# A minibinder against the helical face of an iron-molybdenum cofactor biosynthesis protein

Target sequence: MRICITSKGTDPQDPVEERFGRSPYFLIIDQKTGKWTAVTNPVAADVGGVGPRAAQLLVDNDVSVVITGNVGGNARTALESAGIDVFLVREAATAASAYELYQKGSLQPLF

Starting binder sequence: SEEAALLRIERADPETPSAFLLRIVGRHMRRAAEAAIASGDLEELRYRRRVARRALRRAERDREAEDPEARRVLIRIYRYYLRRLERAIRRLQ

Predicted complex (target, then binder):
Amino acid sequence: MRICITSKGTDPQDPVEERFGRSPYFLIIDQKTGKWTAVTNPVAADVGGVGPRAAQLLVDNDVSVVITGNVGGNARTALESAGIDVFLVREAATAASAYELYQKGSLQPLF
Amino acid sequence: SEEAALLRIERADPETPSAFLLRIVGRHMRRAAEAAIASGDLEELRYRRRVARRALRRAERDREAEDPEARRVLIRIYRYYLRRLERAIRRLQ
Repeated sequence: MRICITSKGTDPQDPVEERFGRSPYFLIIDQKTGKWTAVTNPVAADVGGVGPRAAQLLVDNDVSVVITGNVGGNARTALESAGIDVFLVREAATAASAYELYQKGSLQPLF
Repeated sequence: SEEAALLRIERADPETPSAFLLRIVGRHMRRAAEAAIASGDLEELRYRRRVARRALRRAERDREAEDPEARRVLIRIYRYYLRRLERAIRRLQ
């Protein structure tokens, strides 16, 4: 299972990015291998419609779960239709610490 | 047909953010519904029905949608696949 955390940087110790569609990076951990991969979000700076396009990028990367601070209505619509679970993190934690909270069942699901 | 109309949305090159959203929602809902129906798995069908029902209710309650026409098309998509899933469930019960 591949799990995405929205991040301000490419390192698991970098801060979580609160925004989903405008996150500069998606950090993806493969639960089978424990390996982190950083994906640059090419739509982060676009003028509009970034949420659904970011959701499709996660589909293309075989992501099943996203951990983020906030999700807009259209992004939620896209993620829900794609079967990607969304968990909210409110602390300015690192991607690694957000993942730990998810593994412990400490994060609130959006839907 | 309603199916043909919805497939045209999936096949069109989207020129607006709303068109892109409608394309991907239509595609994902169709693929999920078709897979659940083909599986004959009652639990998977019930799960997809719950997802479609939740999405439909959320869209129907969004009276201040930024794009009211896109909202109307979302409702069409959700209603269509919800009806297909409900029919499949009745056939297995």

The target is a dinitrogenase iron-molybdenum cofactor biosynthesis protein from Methanomicrobiales. Its site consists mainly of two helical stretches, Pro52 to Val59 and Gly73 to Ala82, bordered by loop residues such as Gly49 and Phe111. The 93-residue binder lays its second helix across this surface, with further contacts from its third and fourth. All structures and binding effects here, however plausible, are computed rather than measured.

The starting design is the initial running best.

## The second helix and its flanks

L21Q/H28S changes two residues of the binder's second helix. Leu21 rests against target Pro52, Asn74, Thr77 and Ala78, while His28 hydrogen-bonds to target Gln56 and touches Val59, Ser81 and Ala82. The variant is predicted to engage the target far less strongly than the running best does. No reliable pose emerges. Glutamine probably suits the largely nonpolar patch poorly, and serine may be too short to reach Gln56, but their effects cannot be separated.

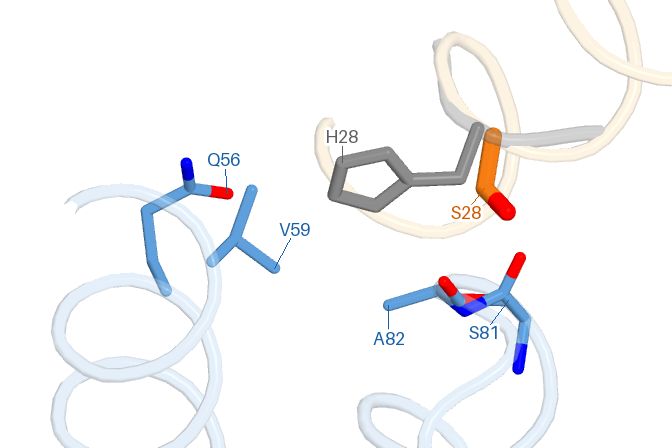
H28S, overlaid on the earlier pose near target Gln56, Val59, Ser81 and Ala82, with the old side chain gray, the new one orange and the target blue. Dashes in these pictures mark polar contacts in a single prediction; the discussion ignores those that don't recur across predictions.

L21Q/Y78N pairs the same Leu21 replacement with one in the fourth helix, where binder Tyr78 only grazes target Thr77. Compared with the running best, it is predicted to reduce affinity sharply. The model again cannot place the binder reliably. Suspicion falls on the shared L21Q, although losing tyrosine could also disturb the binder's fold.

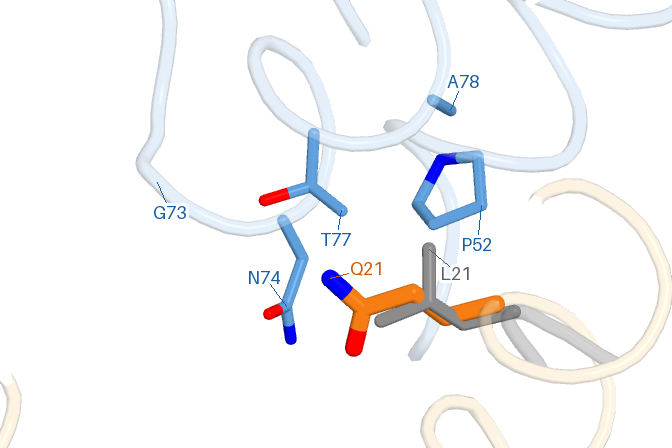
L21Q, overlaid on the earlier pose near target Pro52, Asn74, Thr77 and Ala78.

R58V changes the third helix, where binder Arg58 lies against the like-charged target Arg76 and hydrogen-bonds to Thr77 and the Gly73 backbone. What follows for predicted binding is impairment. Valine merely brushes target Glu80. Binder Tyr47, Arg48 and Val51 gain contacts around target Ala82 and Gly83, while Pro17, Phe20 and His28 lose some of theirs. Arginine's reach and hydrogen bonding apparently outweigh any repulsion from Arg76.

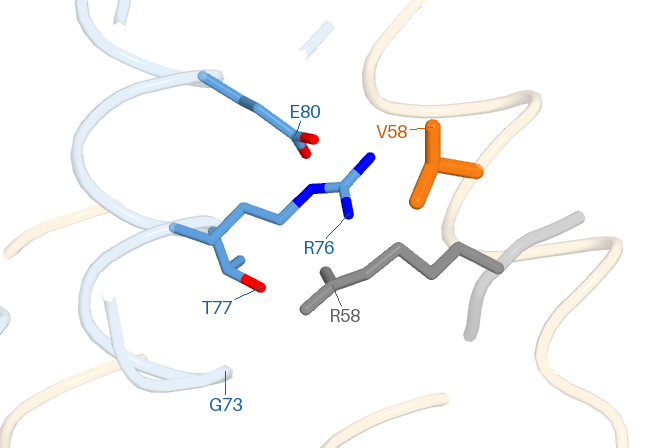
R58V with target Gly73, Arg76, Thr77 and Glu80.

I24L alters a second-helix residue that touches target Pro52. When it is introduced, the modelled complex is about as tight as before. Leucine meets target Gln56 and Ala78 instead, seemingly an even trade, and the starting design remains the running best.

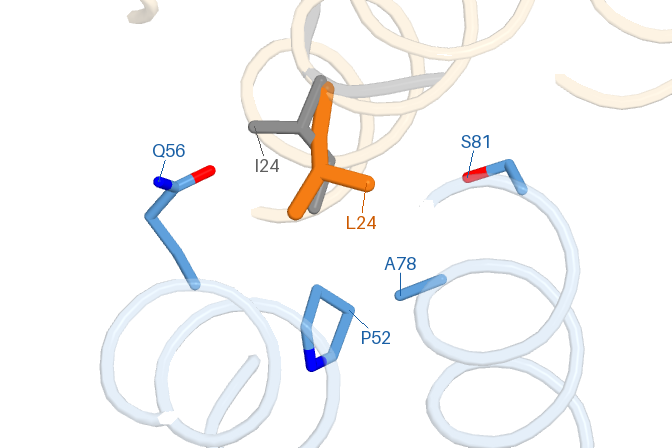
I24L with target Pro52, Gln56, Ala78 and Ser81.

H28R replaces the binder histidine that hydrogen-bonds to target Gln56 and sits against Val59, Ser81 and Ala82. In this variant, the predicted interaction is greatly weakened. Arginine keeps Val59 and Ala82 but hydrogen-bonds to target Ser64 and the Val63 backbone. The pose shifts, drawing binder Leu21 off target Pro52 and Asn74, and binder Pro17 off Gly49. The new bonds seem to come at the expense of packing further along the helix.

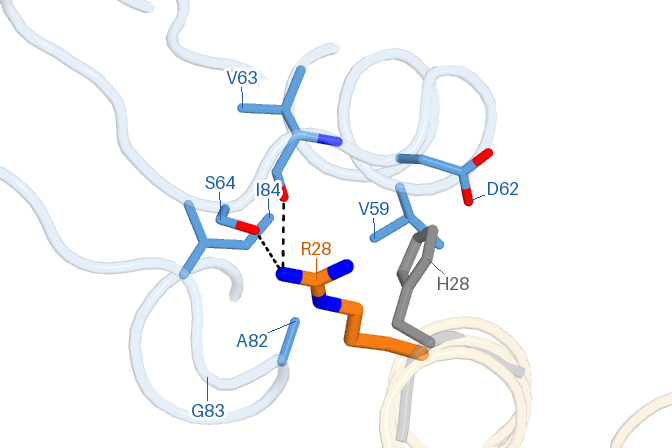
H28R with target Val59, Val63, Ser64 and Ala82, the earlier binder overlaid on the new pose.

## Around target Pro52, Thr77 and Glu80

P17R/R54W changes binder Pro17, which touches target Gly49, and binder Arg54, which forms a salt bridge with target Glu80 and contacts Phe111 close to Arg76. The takeaway is that predicted binding deteriorates severely. No dependable pose is found. Tryptophan cannot keep the salt bridge, a plausible cost, but Arg17 may also contribute.

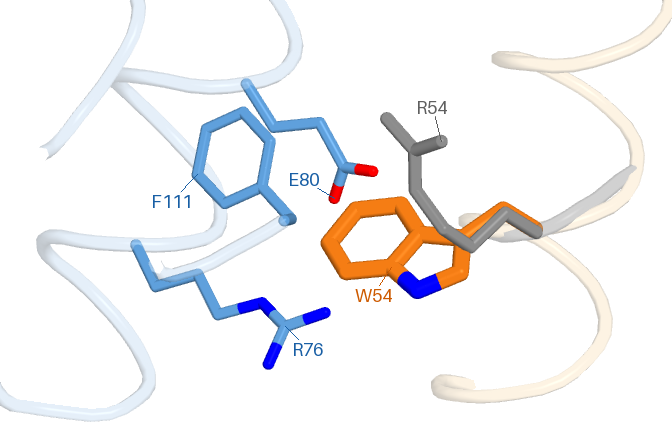
R54W, overlaid on the earlier pose near target Arg76, Glu80 and Phe111.

L21N/V25T puts polar groups on successive turns of the binder's second helix, at Leu21 beside target Pro52 and Ala78, and at Val25 against target Ser81. The variant is expected to engage the target much less strongly than the running best does. Its placement is uncertain. Burying polar groups means stripping away their water, which this surface probably cannot repay.

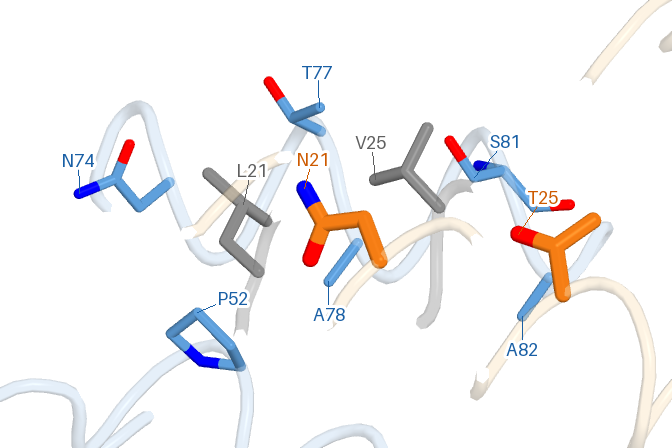
L21N/V25T with target Pro52, Asn74, Thr77, Ala78, Ser81 and Ala82.

A55Y/L74V enlarges binder Ala55, a third-helix residue just touching target Glu80, and shortens binder Leu74, which rests on target Thr77. Against the running best, the pair is predicted to reduce affinity greatly. There is no trustworthy pose to inspect. A rigid ring might crowd the interface, or valine might leave a gap in the packing.

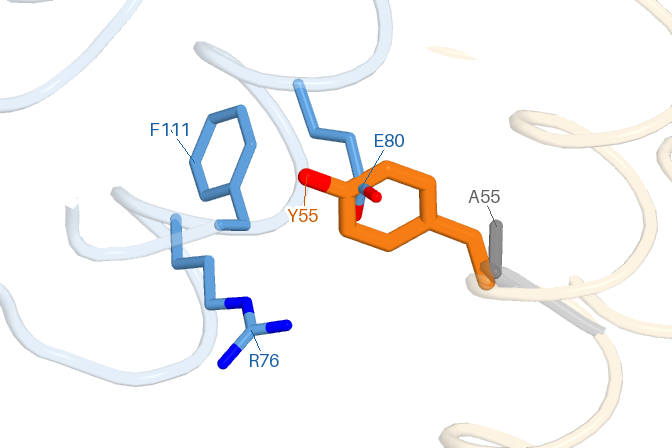
A55Y, overlaid on the earlier pose near target Arg76, Glu80 and Phe111.

L21R/D62N changes binder Leu21, on the patch around target Pro52 and Ala78, and binder Asp62, a loop residue with no consistent target contact. The predicted result is severe impairment. The binder finds no convincing placement. Arg21 is the likelier cause, since it brings a long, charged side chain into largely nonpolar surroundings.

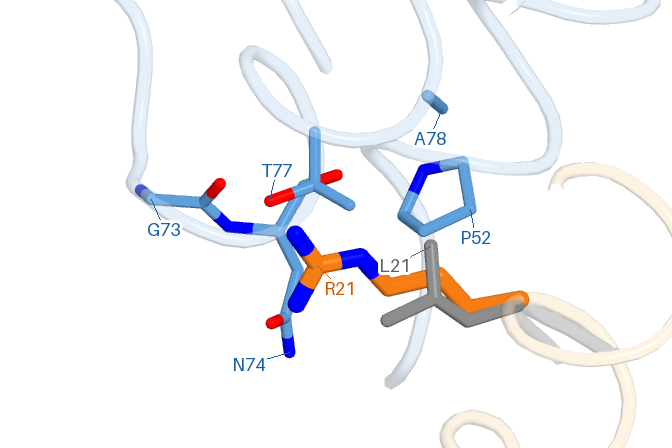
L21R, overlaid on the earlier pose near target Pro52, Asn74, Thr77 and Ala78.

R58E reverses the charge of the binder residue that lies beside target Arg76 and hydrogen-bonds to Gly73 and Thr77. When it is introduced, the modelled complex is far weaker. No reliable pose remains, although glutamate might seem a natural partner for Arg76. Like valine, it lacks arginine's reach and hydrogen-bond donors, and it may also be repelled by target Glu80.

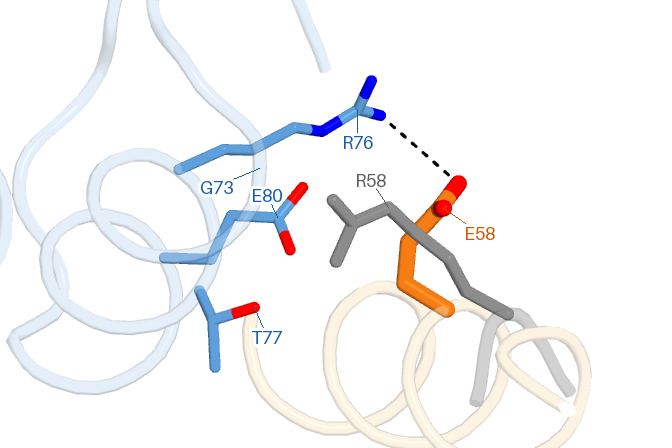
R58E with target Gly73, Arg76, Thr77 and Glu80.

F20Y/L21F changes binder Phe20, which lies on target Pro52, Arg53 and Gln56, and its neighbour Leu21, which also touches Pro52. In this variant, the predicted interaction is greatly weakened. The pose is unresolved. Phenylalanine preserves hydrophobicity at position 21, so shape may matter there too, though the added hydroxyl at position 20 could be responsible instead.

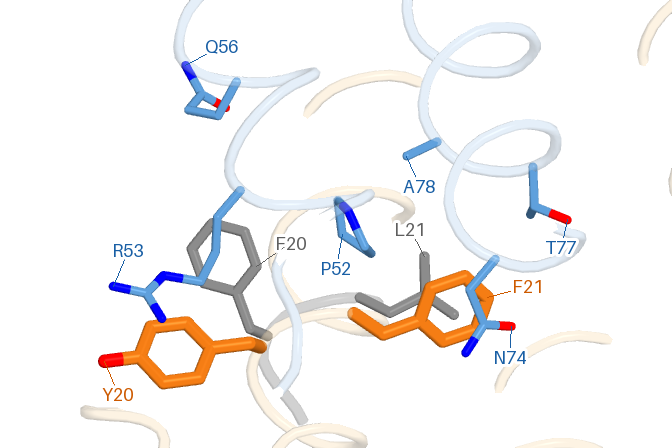
F20Y/L21F with target Pro52, Arg53, Gln56, Asn74, Thr77 and Ala78.

## The Gly49 loop and the Ala82 edge

P17E replaces the binder proline that rests against target Gly49. Here, predicted binding holds roughly steady. Glutamate touches target Gly48 and hydrogen-bonds to the Gly49 backbone, and binder Phe20 trades Pro52 for those glycines. With other contacts also changing, including the loss of binder Arg58's bond to Gly73, gains and losses appear to cancel. The replacement is not kept.

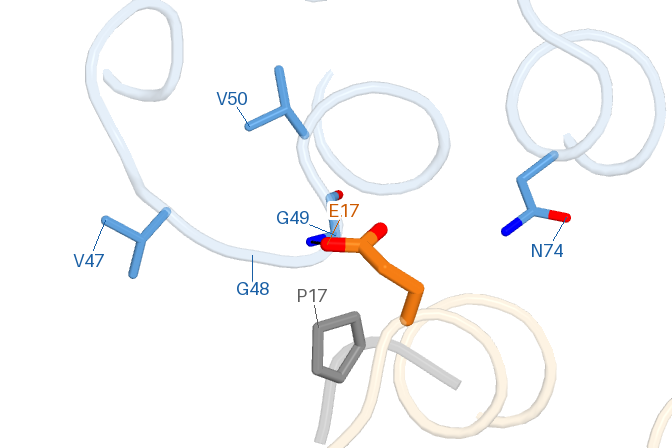
P17E with target Val47, Gly48, Gly49, Val50 and Asn74.

I24L/A55L places leucines at binder Ile24, which touches target Pro52, and Ala55, which grazes target Glu80. The variant is predicted to engage the target more strongly than the running best does. Leu24 reaches target Gln56 and Ala78, while Leu55 settles against Glu80 and Ser81. Since I24L alone was about neutral, Leu55 probably supplies the gain, perhaps helped by Leu24, by filling space more adaptably than tyrosine could. Both replacements enter the running best.

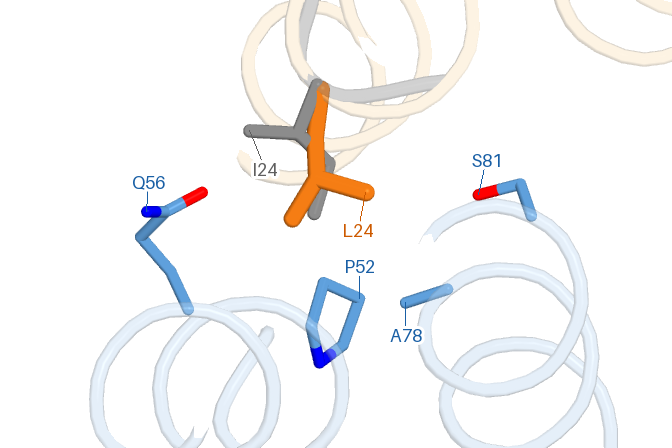
I24L with target Pro52, Gln56, Ala78 and Ser81.

A32L enlarges a residue further along the binder's second helix that has no consistent target contact. Compared with the new running best, it is predicted to enhance affinity. Leucine reaches target Ala82, and binder Arg31 gains a hydrogen bond to that residue's backbone, although binder Arg58 loses its bond to Gly73. Extending the nonpolar contact to this edge is the likely benefit, and A32L is carried forward.

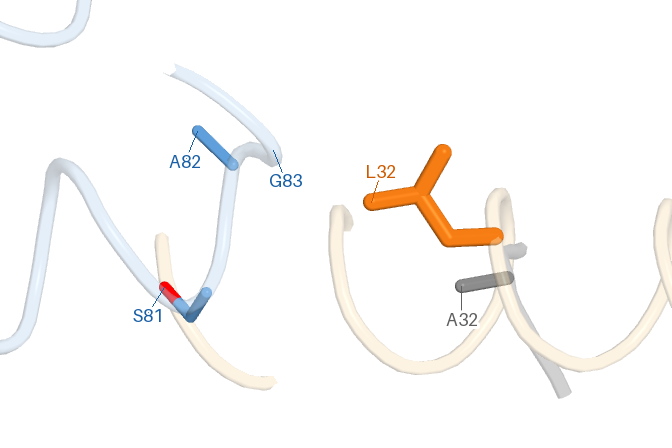
A32L with target Ser81, Ala82 and Gly83.

## The second helix over Pro52, Gln56 and Ala78

L21S shortens binder Leu21, which in the running best touches target Pro52, Asn74 and Ala78. What follows for computed binding is severe impairment. Serine makes no lasting target contact, and the binder adopts a different pose. This replacement isolates position 21 and suggests that leucine anchors the helix, consistent with every paired replacement there.

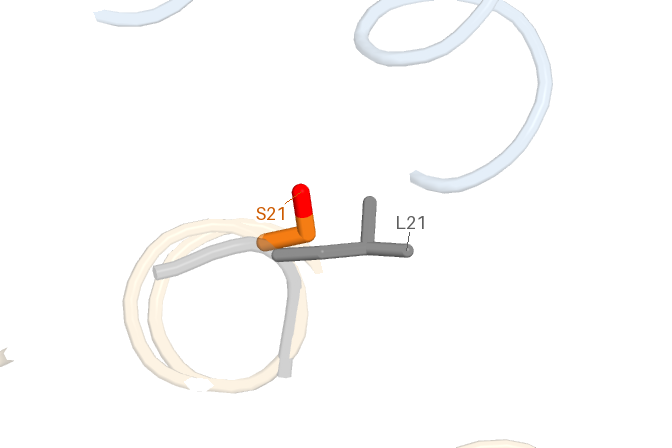
L21S, with the earlier binder overlaid on the new pose.

P17Q/L24M changes binder Pro17, against target Gly49, and Leu24, against target Pro52, Gln56 and Ala78. When the pair is introduced, the modelled complex is much weaker. Glutamine has no stable contact, and methionine leaves Pro52 while adding target Ala55 and Val59. The pose shifts, giving binder Arg27 a salt bridge to target Asp60 but pulling binder Leu21 from Pro52 and Asn74. Unseating Leu21 is the probable cost, though either replacement could cause it.

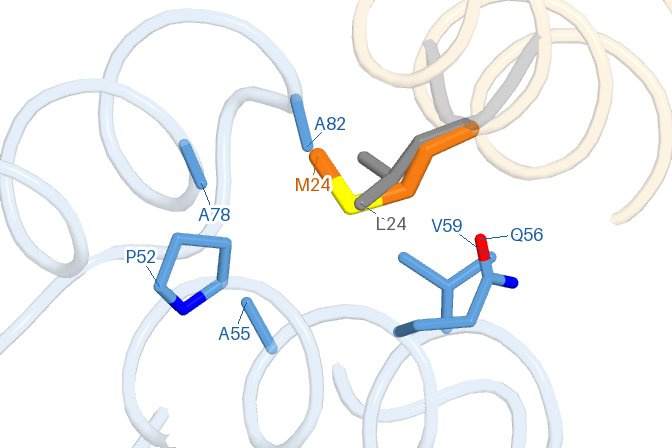
L24M with target Pro52, Ala55, Gln56, Val59 and Ala78, the earlier binder overlaid on the new pose.

H28R is now made in the running best with its added leucines, where binder His28 hydrogen-bonds to target Gln56 and touches Val59 and Ala82. The predicted interaction is greatly weakened. Arginine adds contact with target Ile84 and bonds to the Val63 and Ala82 backbones. As before, the pose shifts and binder Pro17 and Leu21 lose contacts, suggesting that arginine is too long to keep the helix in place.

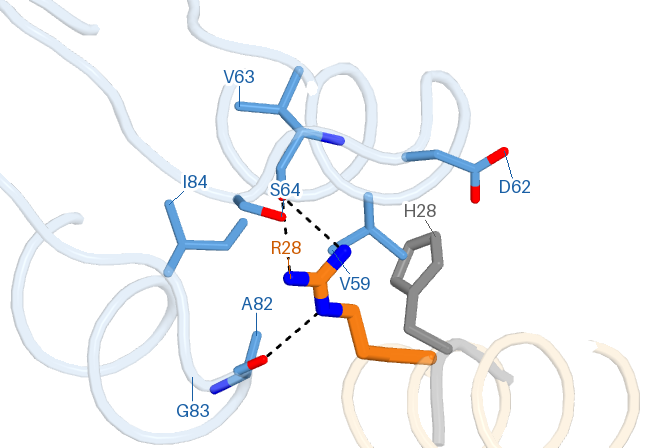
H28R with target Val59, Val63, Ala82 and Ile84, the earlier binder overlaid on the new pose.

## What the target wants

The overall best design is I24L/A32L/A55L. It is predicted to bind far better than the starting design, with a confidently modelled interface.

Final binder sequence: SEEAALLRIERADPETPSAFLLRLVGRHMRRLAEAAIASGDLEELRYRRRVARRLLRRAERDREAEDPEARRVLIRIYRYYLRRLERAIRRLQ

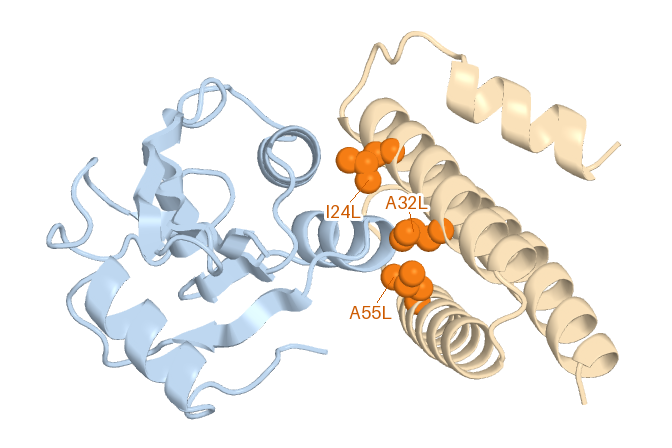
The whole final complex, with the target pale blue, the binder pale orange and the side chains that differ from the start as orange spheres.

The predictions favor a second helix anchored by binder Leu21 against target Pro52, Asn74 and Ala78, with compact His28 hydrogen-bonded to target Gln56. Binder position 24 accepts isoleucine or leucine, and position 17 proline or glutamate. Phe20, Val25 and Arg54, the salt-bridge partner of target Glu80, are sensible to keep, though none was replaced alone. Binder Arg58, bonded to target Thr77, is preferred to valine or glutamate despite neighbouring Arg76.

The predicted gains come with leucines at binder positions 32 and 55, which cover target Glu80, Ser81 and Ala82 where alanines scarcely reached. The predictions argue against small, polar or charged residues at position 21 and arginine at position 28, and less conclusively against aromatic rings at positions 21 and 55. Above all, they disfavor new contacts that draw Leu21 away from target Pro52 and Asn74.